Side-chain swaps in an antibody Fv against a clostridial DUF3870 protein

The target is a DUF3870 domain-containing protein from Clostridia: MGKVHDLTGVQILNYDKNTIYVTGLAKTSKTDPISDIFSTFFVGVMVNSTDNKIIDFTCNTVSQKTSSFIESIIVGYNLLEDMDEIVSQIERRFLGTAQKALIVALKDAQNKYKMFKESGISS

The starting antibody Fv has these heavy and light variable domains: VH: EVQLVQSGAEVKKPGESLKISCKGSGYTSTIHRIGWVRQMPGKGLEWMGLIRFSSGKTEYSPSFQGQVTISADKSITTAYLQWSSLKASDTAMYYCARGIFSRHPMDQSWGQGTLVTVSS VL: DIVMTQTPLSSPVTLGQPASISCRSSQSLLYKRGRYQLSWLQQRPGQPPRLLIYEASNRASGVPDRFSGSGAGTDFTLKISRVEAEDVGVYYCMQNLQSPYTFGGGTKVEIK

Predicted complex (target, then binder):
């Protein structure tokens, strides 16, 4: 056993210089303005800018298992090119009231990332 | 259920062109990406690349970049693998597949394979 | 590219006896939280491959429970607890961590 195993969180926290953190937002439909703060859904997507592949995911759910499950679906996909497959996997595998919000938030993150890539800022 | 049906076996000479196909049927709205795998006679599996139907964008293994062309016609849910000039070393079984080339392989489907024989 | 090395090359087995197949990767296949991006495929004679195991240890849908996967880091094992006649074929490991996706060289399981 000469191999070093990753420690919890250490490898993931050592993102290289090509990692871009992009956020996406979705609001759910509400008839009560006071509940707007509870209807906002955030995603955070970390992307390697050289190949545009998703390397990490977070969202504002209270359940770590929910965030980990969504991560398990989408990591490894290309944020620019694979949105239809990502959506298809979410529609088939992530059932519940937050499904539509998740899809909208991910598409919002994709759009922000597209704008970043078109600006040429990535160096 | 999703099925992938490939075009029939081919016997070719070196230098000839060839285009083989992989057509999806069943729940084709769930087919977004198709990958290609080569298996040389008596050898193992090699990932060649994949194509995305919505954009036509491809991803190639470095070993196959510039050696083959992967394309698609999304109106008939069909992916293609194409050679402009075949070599004897292209003799192999070629499979198409979906749902396997990702970190979370699910809903897998494989074509039946297309045997390509290239000989003088 | 991640190199995948399988042993043995051939595994002749008496019906009803166990078989064990090893796969080693040239680098860790860990994606955080103990998730290893290693799949096992089965290719029966004259058939396309099919997925047996994903993330090192999870059986794919419809795969009998006599198939089990284990391992961590760079060392992985597929076990068949009781080999049946339908298990004859070639077994491949494949890494799902990053493209290009790469396979081990295969292990032929056959009845002796």
């Amino acid at each position: 056993m000469g191999k070093v195993h990753d420690l919890t969180g250490v490898q993931i926290l050592n993102y290289d210089k090509n990692t871009i953190y992009v956020t996406g937002l979705a609001k759910t439909s509400k008839t009560d303005p006071i509940s707007d703060i509870f209807s906002t859904f955030f995603v955070g997507v970390m992307v390697n800018s050289t190949d545009n592949k998703i390397i990490d995911f977070t969202c504002n759910t209270v359940s770590q298992k929910t965030s980990s499950f969504i991560e398990s679906i989408i990591v490894g996909y290309n944020l620019l090119e694979d949105m239809d497959e990502i959506v298809s996997q979410i529609e088939r595998r992530f059932l519940g009231t937050a499904q539509k919000a998740l899809i909208v938030a991910l598409k919002d993150a994709q759009n922000k990332y597209k704008m970043f890539k078109e600006s040429g800022i990535s160096s | 259920e999703v099925q992938l049906v490939q075009s029939g076996a081919e016997v070719k000479k070196p230098g000839e062109s060839l285009k083989i196909s992989c057509k999806g049927s069943g729940y084709t709205s769930t087919i977004h990406r198709i990958g290609w795998v080569r298996q040389m006679p008596g050898k193992g599996l090699e990932w060649m690349g994949l194509i995305r139907f919505s954009s036509g964008k491809t991803e190639y293994s470095p070993s196959f970049q510039g050696q083959v062309t992967i394309s698609a016609d999304k109106s008939i849910t069909t992916a293609y693998l194409q050679w402009s000039s075949l070599k004897a070393s292209d003799t192999a079984m070629y499979y198409c597949a979906r749902g396997i080339f990702s970190r979370h392989p699910m809903d897998q489907s494989w074509g039946q394979g297309t045997l390509v024989t290239v000989s003088s | 590219d991640i190199v995948m090395t399988q042993t043995p090359l051939s595994s002749p087995v008496t019906l009803g006896q166990p078989a064990s197949i090893s796969c080693r990767s040239s680098q860790s296949l860990l994606y955080k939280r103990g998730r290893y991006q290693l799949s096992w495929l089965q290719q029966r004679p004259g058939q396309p491959p099919r997925l047996l195991i994903y993330e090192a240890s999870n059986r794919a849908s419809g795969v009998p429970d006599r198939f089990s996967g284990s391992g961590a880091g760079t060392d992985f094992t597929l076990k068949i607890s009781r080999v049946e006649a339908e298990d004859v074929g070639v077994y491949y490991c494949m890494q799902n961590l990053q493209s290009p996706y790469t396979f081990g060289g295969g292990t032929k399981v056959e009845i002796k």

Numbering runs sequentially along each chain and follows no antibody scheme. All structures and binding effects here are predictions, and experiments might show something different.

The site on the target is largely acidic, with D56, E71, E81, D82, D84 and E85, but it also offers the basic K53 and R92 and an uncharged loop stretch, V75, G76 and Y77. In the starting model, heavy CDR-H1 and CDR-H2 face the region from E81 to S88, while CDR-H3 covers the uncharged stretch and reaches R92. The light chain meets K53, I55 and D56 on a strand and E71 on a helix. Each step is compared with the reference, meaning the best design so far.

Heavy R52Y is expected to weaken binding greatly. In the reference, this CDR-H2 arginine lies against target E81 and forms a salt bridge with D82. The variant cannot be placed reliably, so its contacts are unknown, but a bulky neutral ring is plausibly a poor substitute for a flexible cation beside these carboxylates. The arginine stays.

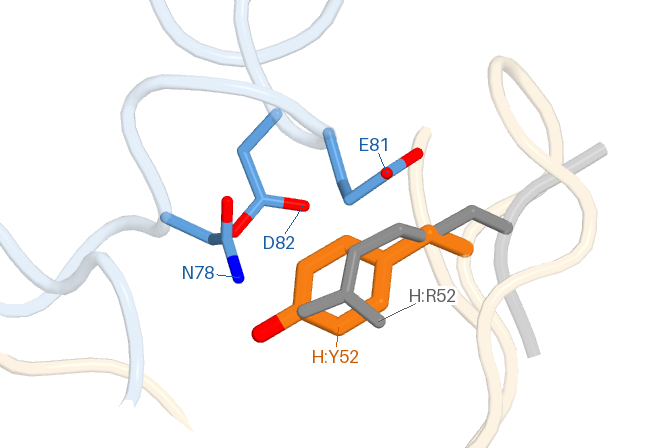
Heavy R52Y laid onto the reference pose, with the old side chain in gray, the new one in orange and target N78, E81 and D82 in blue. The close-ups each come from a single predicted structure, whose polar contacts are dashed; the discussion ignores those that don't recur across predictions.

Heavy E59D renders the binder less potent in the prediction. The glutamate pairs with target K53, and the model gives no trustworthy pose for the aspartate variant. Since the charge is preserved, the missing methylene may leave the carboxylate short of its partner, though that is only an inference. The starting design remains the reference.

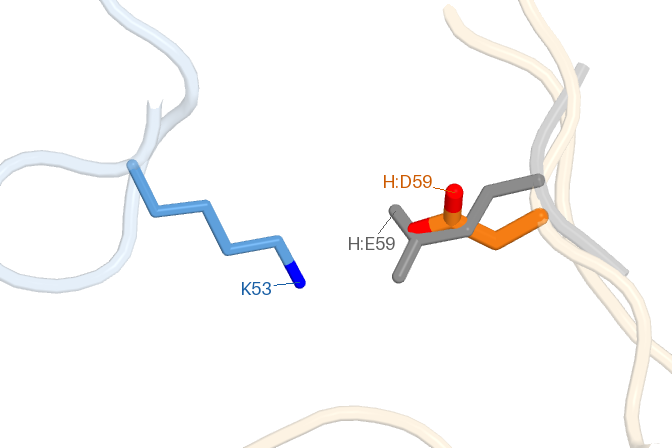
Heavy E59D laid onto the reference pose, beside target K53.

The light S99D variant is predicted to be a stronger binder than the reference. In CDR-L3, a hydrogen bond from the serine to target K53 becomes a salt bridge, and the added charge attraction is a likely reason. Elsewhere, heavy D107 gains a hydrogen bond to target Q89 and heavy R98 is no longer near the like charge of target R92, although heavy S102 comes off target Y77. This variant becomes the reference.

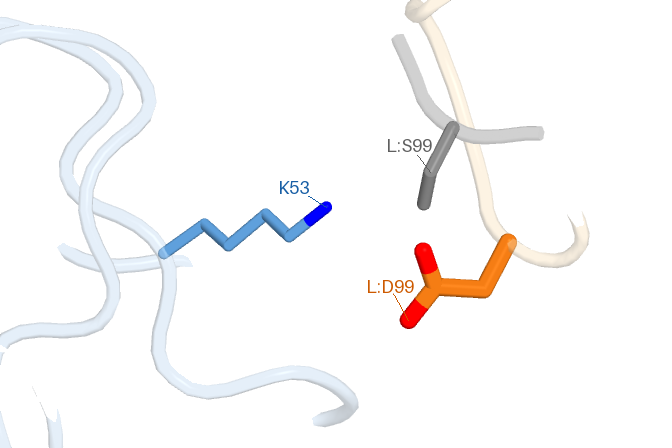
Light S99D beside target K53.

Heavy R103P is expected to improve binding. The CDR-H3 arginine only grazes target V75 and G76, whereas proline settles against G76 and Y77. A compact nonpolar ring seems better suited to this uncharged surface, where glycine leaves room for a close approach. Among the surrounding changes, heavy H104 also comes to rest on target Y77 and heavy R33 on E85, while the hydrogen bonds from heavy S54 to target D84 and from heavy D107 to Q89 disappear. The proline is carried forward.

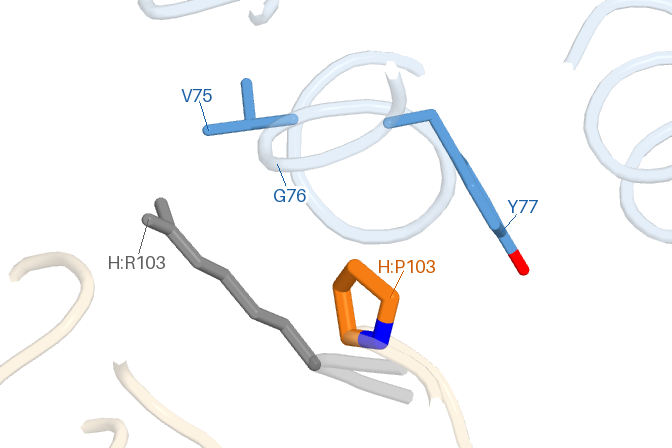
Heavy R103P with target V75, G76 and Y77.

Heavy D107L makes the modelled binder far less potent. The aspartate forms a salt bridge with target R92, while leucine finds no lasting partner. The whole pose shifts, and heavy H104 loses its contacts with target I73 and the backbone of V75. The cost may therefore come from unseating CDR-H3 as well as from removing the charge pair. The swap is dropped.

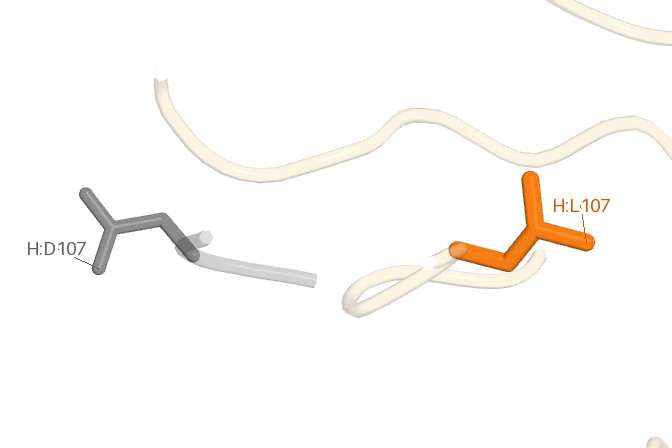
Heavy D107L with the old binder laid onto the new pose and no target residue near enough to draw.

The heavy R52I variant is computed to bind more weakly than the reference. Isoleucine just brushes target E81 and D82, giving up the arginine's packing on the first and its salt bridge to the second. As with tyrosine, a neutral side chain does worse, which suggests that this acidic spot needs a positive charge. The arginine is kept.

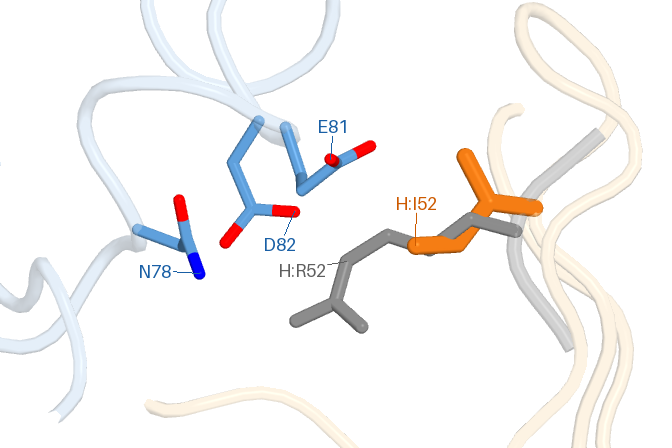
Heavy R52I near target N78, E81 and D82.

Light Y31L and light D99S together are expected to improve binding. Leucine in CDR-L1 rests on target V75 as the tyrosine does, and the restored serine gives up the salt bridge to target K53 without making a steady contact of its own. Meanwhile the backbone of light L97 picks up a hydrogen bond to K53, and light R33 packs against target E71. A smaller residue at light 31 may let its neighbors settle closer, but neither swap is tested alone on this reference, so the gain belongs to the pair. Both are carried forward.

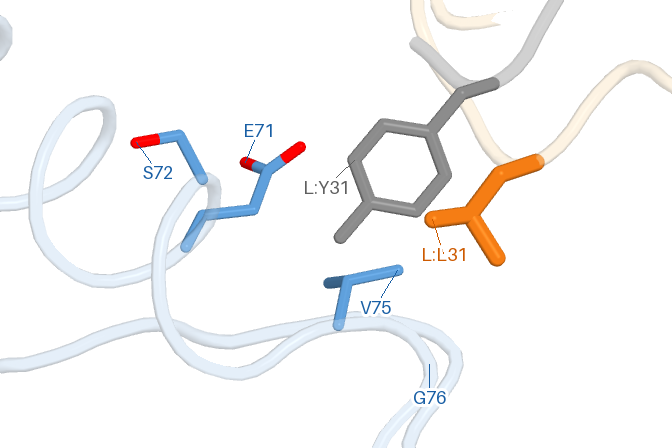
Light Y31L with target E71, S72, V75 and G76.

Light L31V leaves the binder neither more nor less potent in the prediction. The shorter valine scarcely reaches target V75, and light K32 trades its hydrogen bond to the backbone of target I55 for packing on D56. Close contact between light 31 and V75 is apparently not essential. The reference keeps leucine.

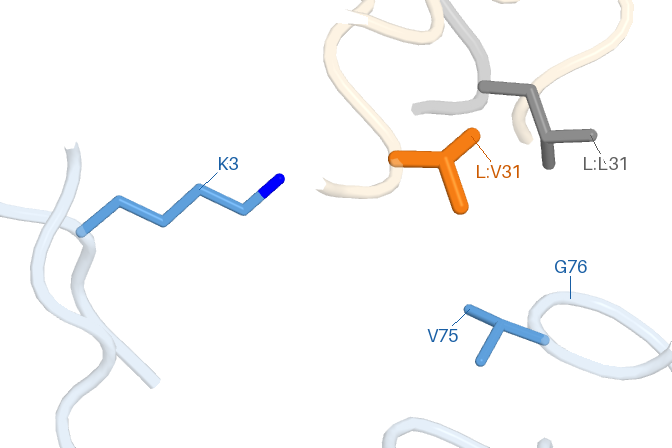
Light L31V with target K3, V75 and G76.

The variant with heavy R52K and heavy P103L is predicted to bind about as well as the reference. Lysine forms salt bridges with target E81 and D82, where arginine bridges only to D82, and leucine covers target G76 and Y77 as proline does. Set against tyrosine and isoleucine, this fits a need for positive charge at heavy 52, although the two swaps could be offsetting each other. Neither is adopted.

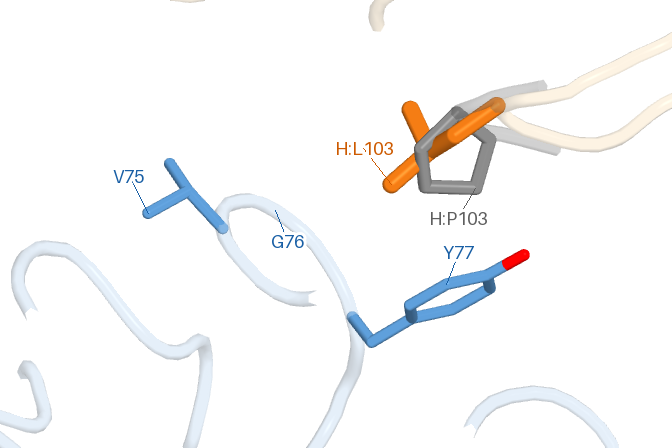
Heavy P103L with target V75, G76 and Y77.

Heavy K57R is expected to leave binding as it is. Either side chain lies along target E81 and forms a salt bridge with it. The guanidinium group seems to add nothing that the lysine's amine does not already supply, and lysine stays.

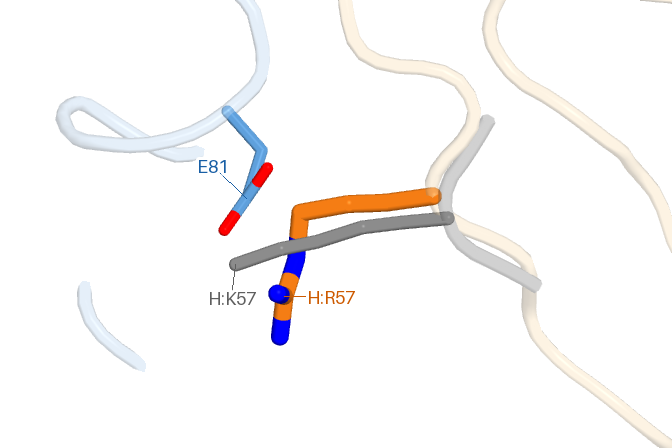
Heavy K57R beside target E81.

Light L31M makes no clear difference to computed potency. Methionine keeps the contact with target V75 and extends it to G76, while light K32 loses its hydrogen bond to the backbone of target I55. These changes may cancel, or the position may simply accept aliphatic side chains of several shapes. Leucine remains.

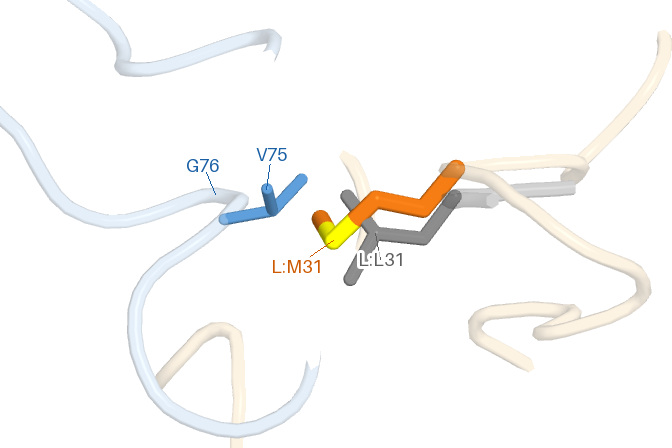
Light L31M with target V75 and G76.

The heavy S54Y variant is much the same as the reference in predicted binding. Serine sits at the fringe of target E81 and D84, and the much larger tyrosine still only skims D84. The ring apparently finds room but no useful surface to cover, and it is not kept.

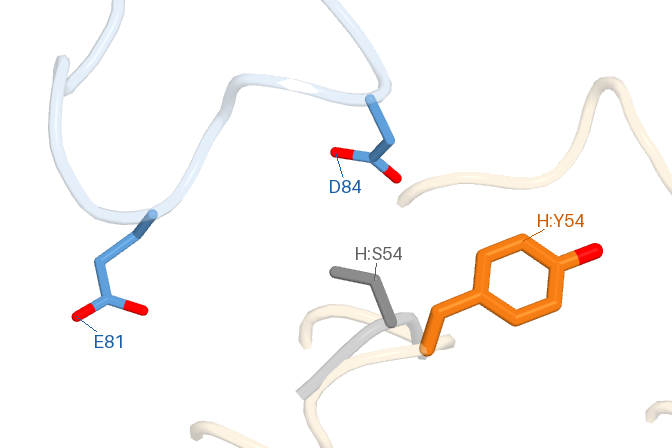
Heavy S54Y near target E81 and D84.

Heavy H32Y with light K32R is expected to leave binding about where it is. In CDR-H1, tyrosine keeps the histidine's packing on target D84 and E85, extends it to S88, and hydrogen-bonds to S88 in place of D84. In the light chain, arginine preserves the salt bridges to target D56 and E71 but loses the hydrogen bond to the I55 backbone. Both positions do roughly their old jobs, and the reference stands.

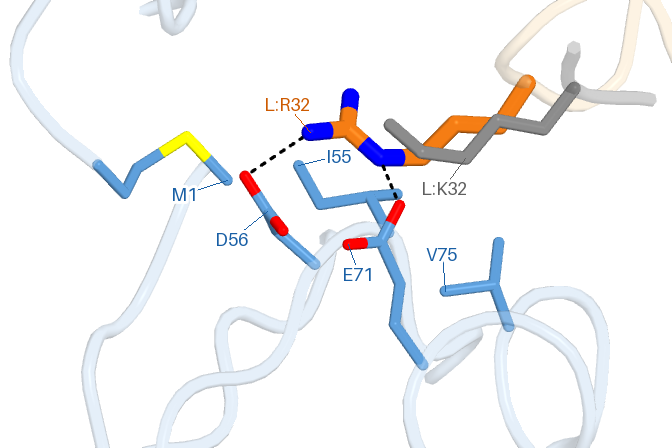
Light K32R with target M1, I55, D56, E71 and V75.

Heavy P103L on its own renders the modelled binder neither more nor less potent. Leucine again takes over the packing on target G76 and Y77, and heavy R33 and S102 gain contacts with target E85 to no evident benefit. Proline's advantage over arginine thus probably comes from nonpolar packing more than from a stiffened backbone. The result also makes it likelier that lysine at heavy 52 is tolerated in its own right. Proline stays.

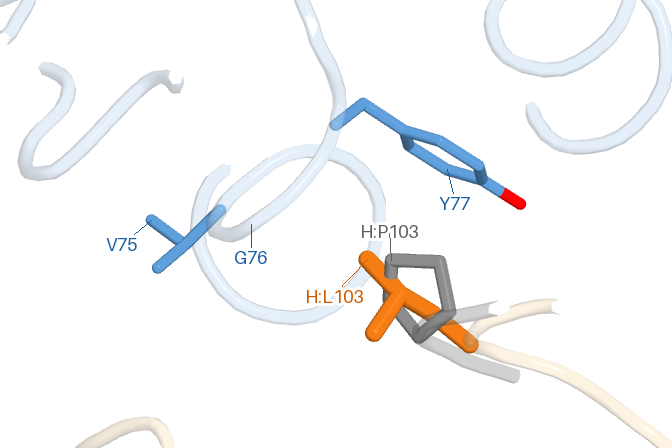
Heavy P103L against target V75, G76 and Y77.

The variant with heavy H32Y and heavy M106G is computed to bind much like the reference. Tyrosine again reaches target S88, and neither methionine nor glycine at heavy 106 holds a steady contact. The salt bridge from heavy D107 to target R92 disappears here, and the contacts do not explain why that carries no net cost. It does suggest that the large penalty for D107L involves more than this bridge. Neither swap is kept.

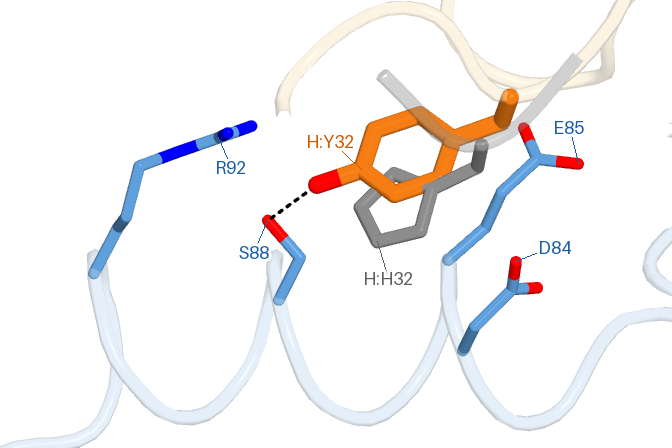
Heavy H32Y with target D84, E85, S88 and R92.

Light K32R alone is expected to have little effect on binding. Like lysine, arginine pairs with target D56 and E71 and lies against E71 and V75, but it lacks the hydrogen bond to the I55 backbone. That bond looks dispensable, as it does with valine and methionine at light 31. The reference retains lysine.

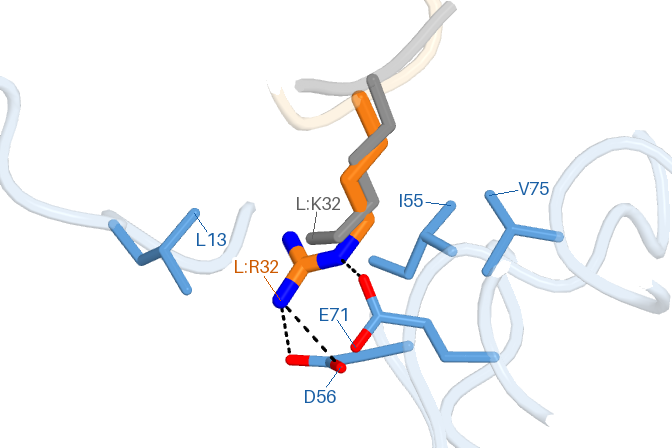
Light K32R with target L13, I55, D56, E71 and V75.

Heavy S55N leaves predicted potency essentially unchanged. Serine is only marginally in touch with target E81, whereas asparagine hydrogen-bonds to it, and heavy H32 gains a hydrogen bond to target S88. Such bonds may do little more than replace those the same groups make with water. The swap is not adopted.

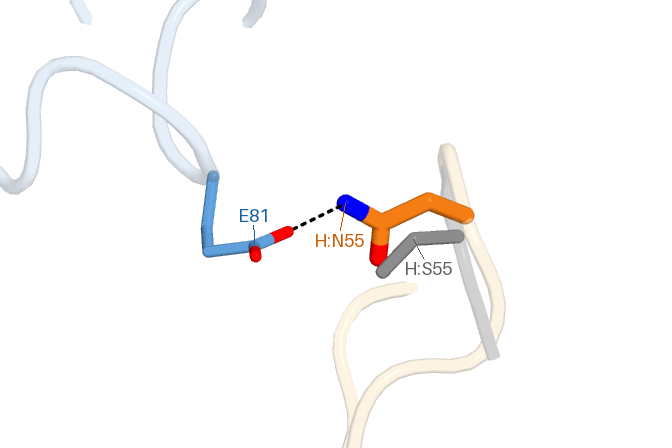
Heavy S55N beside target E81.

The best design overall is the reference set at the seventh step: VH: EVQLVQSGAEVKKPGESLKISCKGSGYTSTIHRIGWVRQMPGKGLEWMGLIRFSSGKTEYSPSFQGQVTISADKSITTAYLQWSSLKASDTAMYYCARGIFSPHPMDQSWGQGTLVTVSS VL: DIVMTQTPLSSPVTLGQPASISCRSSQSLLLKRGRYQLSWLQQRPGQPPRLLIYEASNRASGVPDRFSGSGAGTDFTLKISRVEAEDVGVYYCMQNLQSPYTFGGGTKVEIK

It differs from the start by heavy R103P and light Y31L, since light 99 has returned to serine. It is predicted to bind far better than the start, and its interface is modelled with confidence.

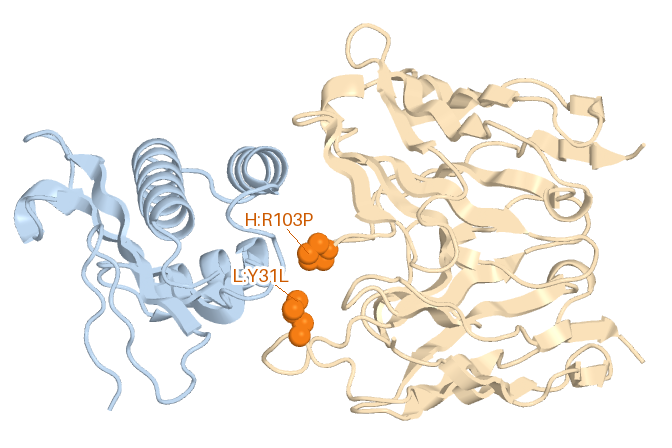
The whole final complex, with the target in pale blue, the binder in pale orange and the changed side chains, heavy P103 and light L31, as orange spheres.

Against this target, the predictions favor positive side chains facing the acidic patches. Heavy R33, R52 and K57 engage the cluster of target E81, D82 and E85, and light K32 and R33 engage the patch formed by D56 and E71. Lysine and arginine appear interchangeable at heavy 52, heavy 57 and light 32. Over target V75, G76 and Y77, the preference is for aliphatic residues: proline or leucine at heavy 103, and leucine, valine or methionine at light 31. Heavy H104 packs alongside on target I73 and Y77, though no swap tests it.

The predictions also favor keeping aspartate at heavy 107, opposite target R92, and glutamate over aspartate at heavy 59, at least in the starting design. Aspartate at light 99 helps in one setting, but the best design does without it. The things to avoid are a neutral residue at heavy 52, leucine at heavy 107 and arginine at heavy 103, while extra bulk at heavy 54 or an extra hydrogen bond at heavy 55 brings no predicted gain.